User: My target is serine acetyltransferase from Enterobacteriaceae: MNCIGEGLVIWHLNGIIINPECKIGSNCSLSAGVVIGHAKGRVPYIGNNVHIMLGTKILGANVCNNVTIGAASLVIKDITEPYTVWAGHPAKILSTNYNSDHIKQGLLIEEMKERFL

My starting minibinder is: QSFAKVIQLVIKIVSSGEYKSLKSPSIKKLDDDTFKFEIGDYTVLAKVDKIDDGDYKLFVFILKRN

Co-folded model of the target and the binder:
């Protein structure tokens, strides 16, 4: 069994554009107006437990595990520091957040595996 | 076919309300808020929470079948 995109949460379903060749890890979230797109010859790789608020664009940049990106941000450079919060146009680091594991979402992933798989 | 295209199709099916019809053999209701979609080589399990008219929260779990 090959699990792809485990436990993705999508808030508000409008205006979401995801490049068909991008990869998104487990326990992620995204919302209306999020674009994950090709730029500069690169298709984004999004790690695990990445939370992308509404209106944010991730273009030709990779995002490591355990990152939160605030609303209406522009991510055009790789984010390589886990447990961080980013925002702005262009996005810049705002803080660290070591409580960003989203344990309730993680528990729902395991519940779905047990109940329906 | 990619999981991104599968996600886009699930979004379309849910936002249109088509997921409720249950007349399609590719859509099956598993409980009060959980649905199974068979899309190409993918099985999608989705919890569908209606926030407002035309506005939804999805929790999706995508598996590629062999």
């Amino acid at each position: 069994m090959n699990c792809i995109g485990e436990g993705l949460v999508i808030w508000h379903l409008n205006g979401i554009i995801i490049n068909p060749e991008c990869k998104i890890g487990s326990n992620c979230s995204l919302s209306a107006g999020v674009v994950i797109g090709h730029a500069k010859g690169r298709v984004p790789y999004i790690g695990n437990n990445v939370h992308i608020m509404l209106g944010t664009k991730i273009l030709g940049a990779n995002v490591c595990n355990n990152v939160t990106i605030g609303a209406a941000s522009l991510v055009i450079k790789d984010i390589t520091e886990p447990y961080t919060v980013w925002a702005g146009h262009p996005a810049k680091i705002l803080s660290t957040n070591y409580n960003s594991d989203h344990i309730k979402q993680g528990l729902l992933i395991e519940e779905m595996k047990e109940r329906f798989l | 076919q990619s999981f991104a295209k599968v996600i886009q199709l699930v979004i379309k099916i849910v936002s249109s309300g088509e997921y409720k019809s249950l007349k399609s053999p590719s859509i099956k209701k598993l409980d009060d808020d959980t649905f199974k979609f068979e899309i190409g080589d993918y099985t999608v399990l989705a919890k569908v929470d209606k926030i407002d008219d035309g506005d939804y929260k999805l929790f999706v779990f995508i598996l590629k079948r062999n």

Where do they meet?

Model: The binder's fourth strand pairs with the target's backbone from Gly7 to His12. The binder's sheet also rests against the target helix spanning Gln105 to Phe116, while its first helix meets target loop residues including Ile4, Leu13 and Pro20. All structures and effects on binding here are computational predictions, not measurements.

User: What is the verdict on Val14→Pro with Val60→Gln in the binder?

Model: Strongly detrimental, by prediction. In the parent sequence, meaning the best design so far, helix residue Val14 touches target Leu13, and fourth-strand Val60 pairs with target Gly7 and Leu8. The mutant cannot be placed reliably. Proline may disrupt the helix, and glutamine may suit a hydrophobic contact poorly, but their effects cannot be separated.

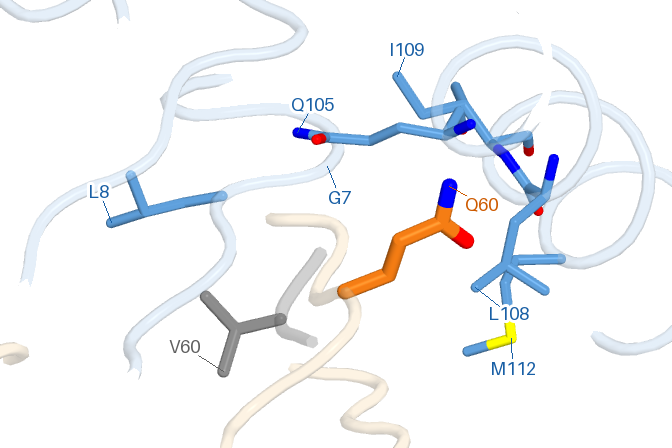
Val60→Gln overlaid on the parent's pose near target Gly7 and Leu8, with the old side chain gray, the new one orange and target residues blue. Dashes in these pictures mark polar contacts in a single prediction; only those that persist from model to model count as bonds in the text.

User: Is the Phe59→Leu mutant a poorer binder than the parent sequence?

Model: No, it is predicted to be about equivalent. From the fourth strand, phenylalanine reaches target Gly7, Val9, Leu108, Ile109 and Met112, whereas leucine keeps only Gly7. New contacts elsewhere, such as binder Phe61 against target Leu108, may compensate. Phe59 stays.

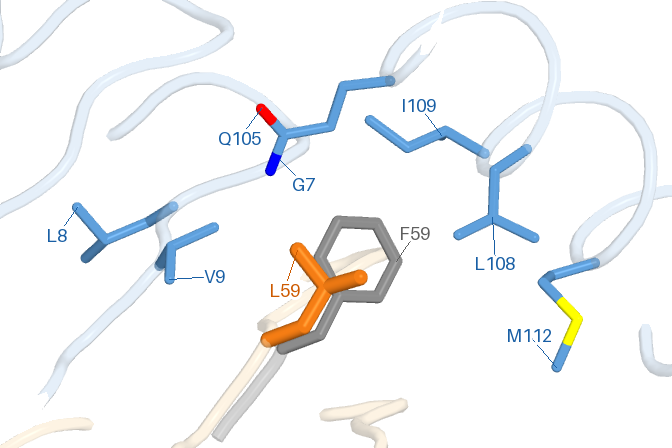
Phe59→Leu beside target Gly7, Val9, Leu108, Ile109 and Met112.

User: Does Leu45→Val with Val60→Lys make a better binder?

Model: No, a much worse one is predicted. Third-strand Leu45 lies against target Phe116 and Leu117, while the shorter valine only grazes the target. Lys60 gives up valine's backbone pairing and meets target Val9, Gln105 and Leu108 as the binder moves. Either substitution could be responsible.

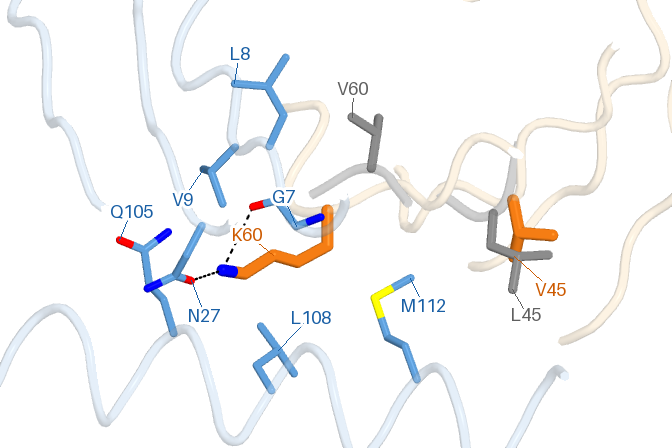
Val60→Lys and Leu45→Val with target Gly7, Leu8, Gln105 and Leu108.

User: Would I regret ordering Ile51→Phe?

Model: Probably; predicted binding gets worse. Third-strand Ile51 touches target Trp11, and phenylalanine keeps that contact while adding target His12. The contacts do not explain the decline.

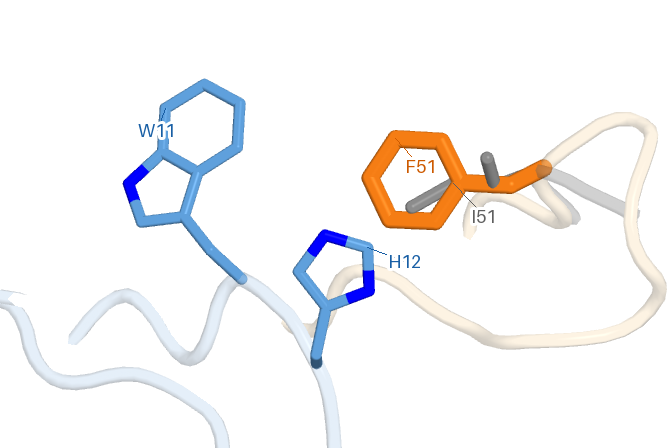
Ile51→Phe beside target Trp11 and His12.

User: What is the verdict on Lys57→Tyr?

Model: Detrimental, as modelled. Fourth-strand Lys57 lies along target Val9 and Trp11, but tyrosine touches only Trp11. A slender, flexible chain may fit this surface better than a ring.

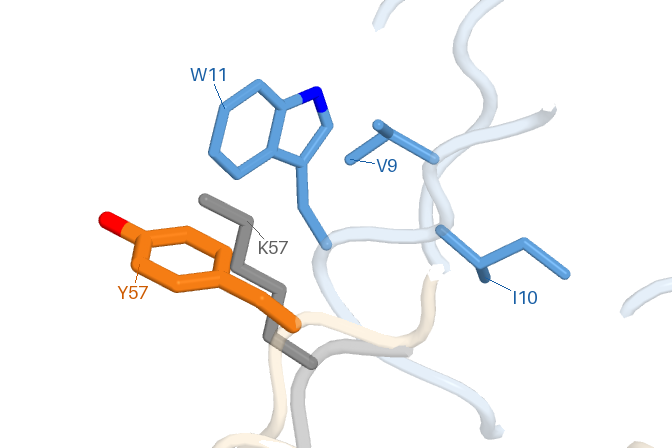
Lys57→Tyr with target Val9, Ile10 and Trp11.

User: Is Leu58→His a poorer binder than the parent sequence?

Model: Yes, it is expected to be poorer. Leu58 forms a backbone hydrogen bond with target Ile10 and nestles against Ile10 and Leu13. Histidine retains only Leu13, and the binder shifts, suggesting that a polar ring on this hydrophobic patch unsettles the strand pairing.

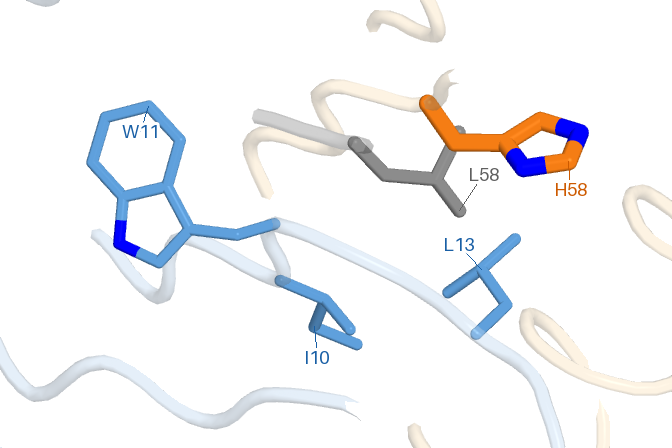
Leu58→His near target Ile10, Trp11 and Leu13.

User: Does Lys47→Phe improve the binder?

Model: No, it weakens predicted binding. Third-strand Lys47 touches target Leu108 and Met112, although it sits near the positively charged target Arg115. Phenylalanine removes that repulsion but finds no consistent contact, so the lost packing may outweigh the relief.

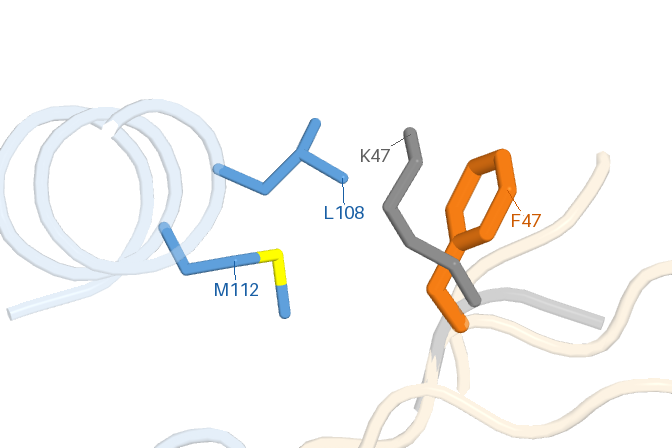
Lys47→Phe with target Leu108 and Met112.

User: Is Ser2→Thr something I'd regret ordering?

Model: No, it improves predicted binding. This loop residue already touches target Pro20, and threonine adds a hydrogen bond to that proline's backbone, perhaps because branching helps orient its hydroxyl. Thr2 joins the parent sequence.

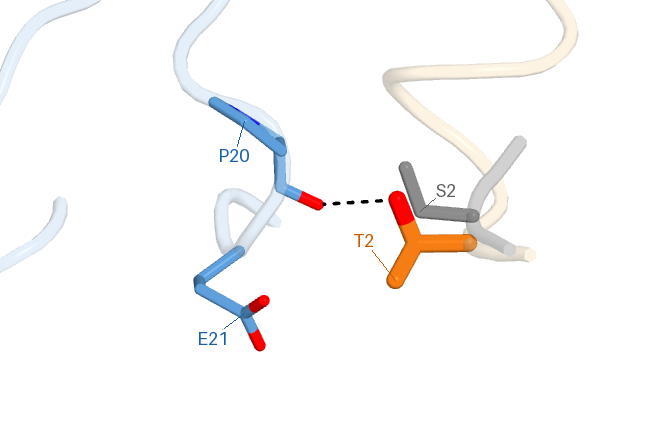
Ser2→Thr beside target Pro20 and Glu21.

User: And the verdict on Lys57→Pro?

Model: Severely detrimental in the prediction. Lysine's packing against target Val9 and Trp11 gives way to glancing contacts, and the binder repositions. Proline lacks a backbone NH and restricts backbone shape, so it probably distorts the pairing strand.

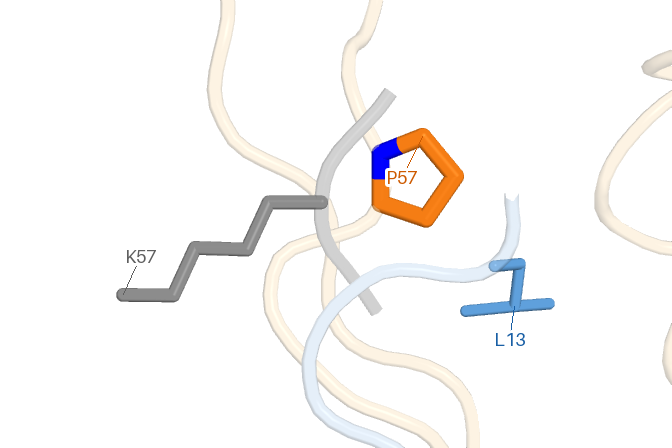
Lys57→Pro near target Leu13, with the old binder overlaid on the new pose.

User: Does the Phe3→Ser mutant bind more poorly than the parent sequence?

Model: No, it is predicted to bind better. At the start of the first helix, phenylalanine touches target Ile4, Gly5 and Ile24, while serine meets Cys3 and Ile4. Binder Ile7 and Ser15 gain contacts with target Ile4 and Leu13, respectively, so the smaller residue may let the helix settle. Ser3 is carried forward.

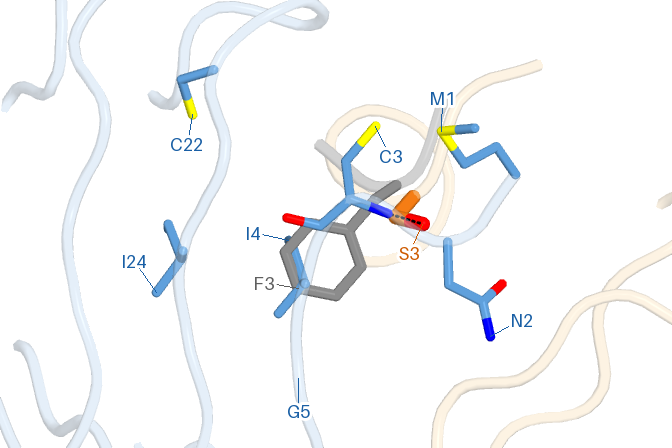
Phe3→Ser among target Cys3, Ile4, Gly5 and Ile24.

User: Does Asp55→His make a better binder?

Model: No, a far worse one, by prediction. Fourth-strand Asp55 hydrogen-bonds to target His12, which the new histidine scarcely reaches. A compact carboxylate appears to be the better partner for that ring.

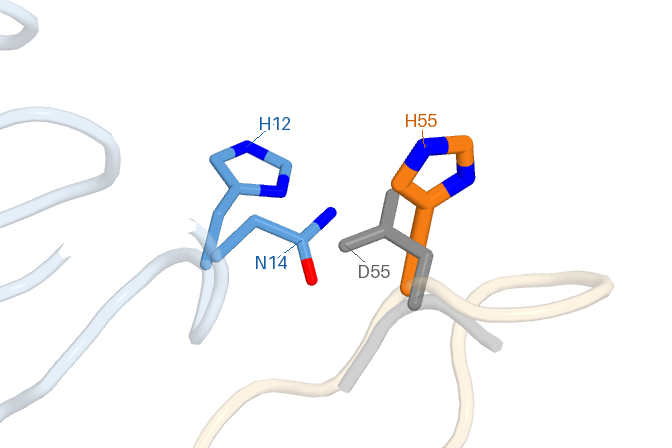
Asp55→His beside target His12 and Asn14.

User: Would I regret ordering Lys57→Arg?

Model: Probably; modelled binding gets worse. Lysine now touches only target Trp11, and arginine adds Val9, but binder Phe61 and Ile62 lose contacts with the target helix. Positive charge alone seems insufficient to replace lysine.

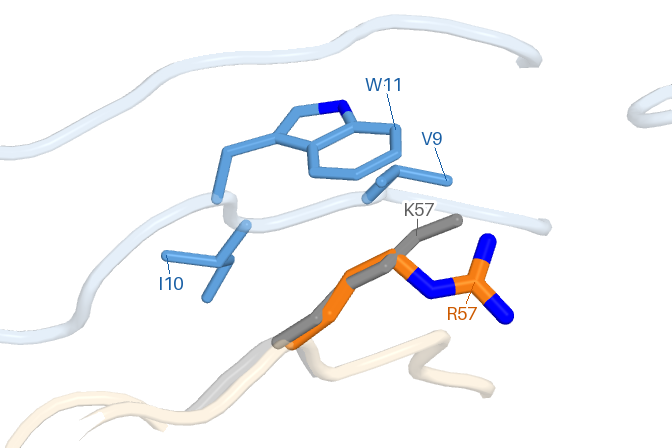
Lys57→Arg with target Val9, Ile10 and Trp11.

User: What is the verdict on Asp55→Asn with Leu58→His?

Model: The pair is predicted to be very detrimental. Asparagine loses aspartate's hydrogen bond to target His12, histidine trades leucine's pairing with target Ile10 for a Leu13 contact, and the binder moves. Leu58→His is unfavorable alone in an earlier parent, so asparagine's share is uncertain.

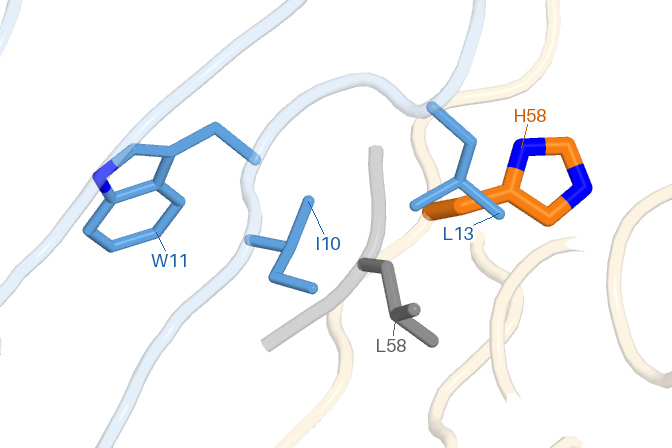
Leu58→His alongside target Ile10, Trp11 and Leu13.

User: Is the mutant with Ile11→Thr and Asp55→Leu a poorer binder?

Model: Yes, far poorer, as computed. Helix residue Ile11 spans target Ile10, Leu13 and Ile16, while threonine reaches only Leu13. Leu55 still touches target His12 but cannot supply aspartate's hydrogen bond. Both losses may matter.

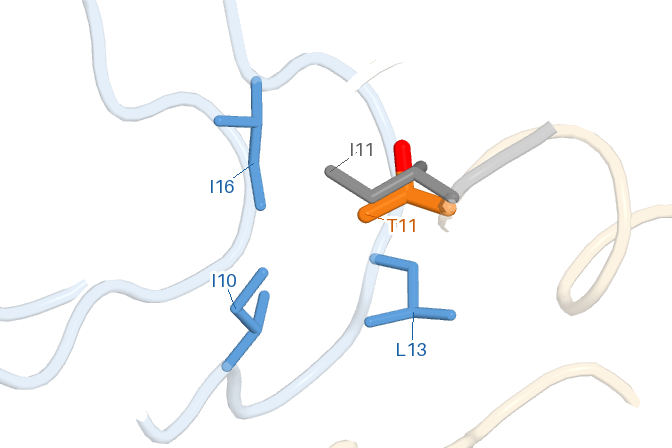
Ile11→Thr facing target Ile10, Leu13 and Ile16.

User: Does Lys57→Phe with Leu63→Asn improve the binder?

Model: No, predicted binding is much worse. Phe57 keeps target Trp11 and adds Val9, but neighboring binder Tyr56 loses its backbone bond to target His12. Farther along the strand, Asn63 loses leucine's faint contact with target Ile4. Weaker strand pairing may contribute, though neither substitution is tested alone.

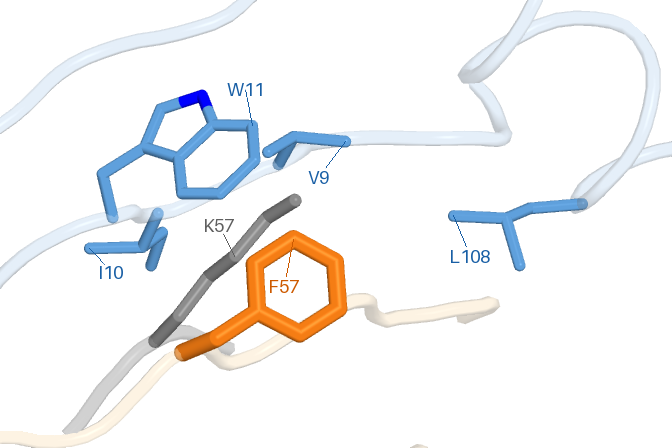
Lys57→Phe with target Val9, Trp11 and Leu108.

User: Would I regret ordering Thr34→Val with Leu63→Ile?

Model: No, the pair improves predicted binding. Second-strand Thr34 only brushes target Met112 and Phe116, whereas valine rests against Met112. Ile63 likewise firms up leucine's marginal contact with target Ile4. Better hydrophobic fit is plausible, but the credit belongs to the pair, and both enter the parent sequence.

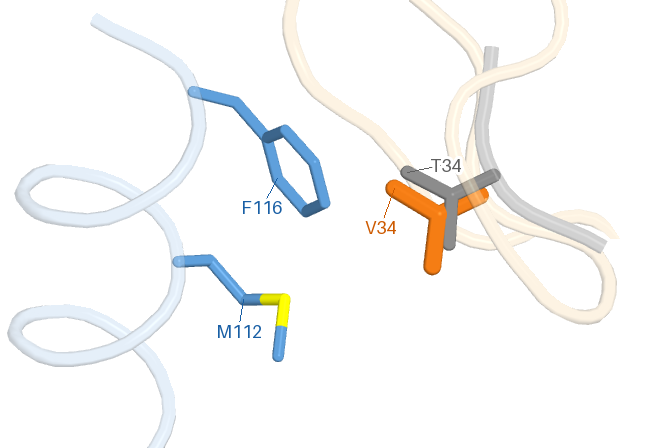
Thr34→Val beside target Met112 and Phe116.

User: What is the verdict on Val34→Ala?

Model: Roughly neutral, by prediction. Alanine hardly reaches valine's partner, target Met112, but binder Ser3 and Lys36 gain hydrogen bonds to the backbones of target Asn2 and Phe116, respectively. Either these compensate or valine's contact matters little. Val34 stays.

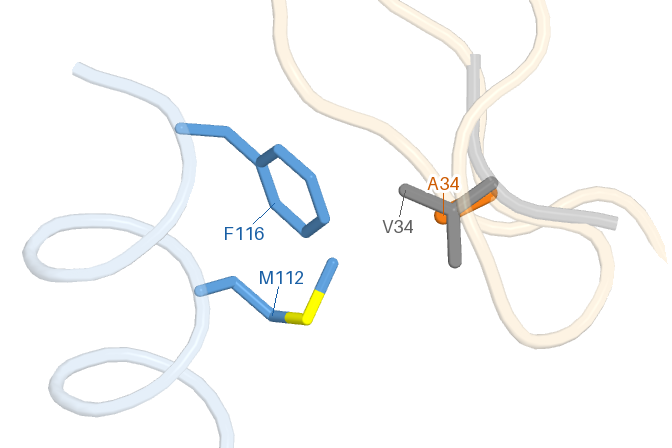
Val34→Ala beside target Met112 and Phe116.

User: Which design comes out best overall?

Model: The one carrying Ser2→Thr, Phe3→Ser, Thr34→Val and Leu63→Ile. Its interface is confidently modelled, and it is predicted to bind far better than the start.

Its sequence is: QTSAKVIQLVIKIVSSGEYKSLKSPSIKKLDDDVFKFEIGDYTVLAKVDKIDDGDYKLFVFIIKRN

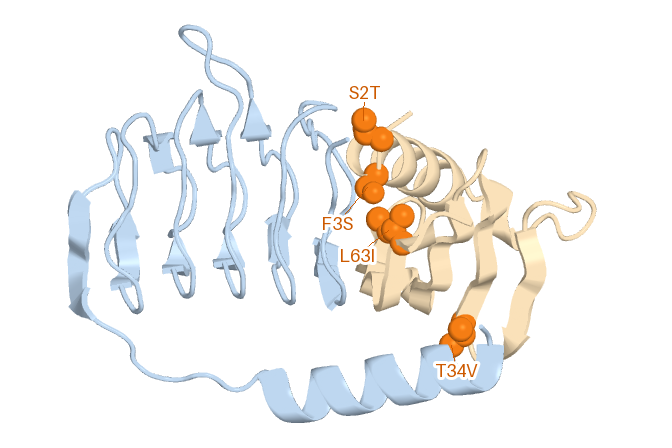
The final complex, with the target pale blue, the binder pale orange and side chains that differ from the start as orange spheres.

User: What does this target want from a binder?

Model: The predictions favor an intact fourth strand, with binder Tyr56, Leu58, Val60 and Phe61 bonded to the target's backbone. Along it, they prefer aspartate at 55 for target His12, lysine at 57 against target Trp11, and hydrophobic residues at 58 and probably 60.

At the binder's N-terminus, they favor threonine at 2 for target Pro20 and a small serine at 3. Nonpolar contacts complete the modelled interface: binder Ile11 on target Ile10, Leu13 and Ile16, binder Leu45 on target Phe116, and the Val34 and Ile63 pair on target Met112 and Ile4. Positions 34 and 59 tolerate smaller nonpolar side chains.

The predictions disfavor proline in the pairing strand, histidine at 55 or 58, arginine at 57, and the aromatic replacements tried at 47, 51 and 57, even where these add contacts.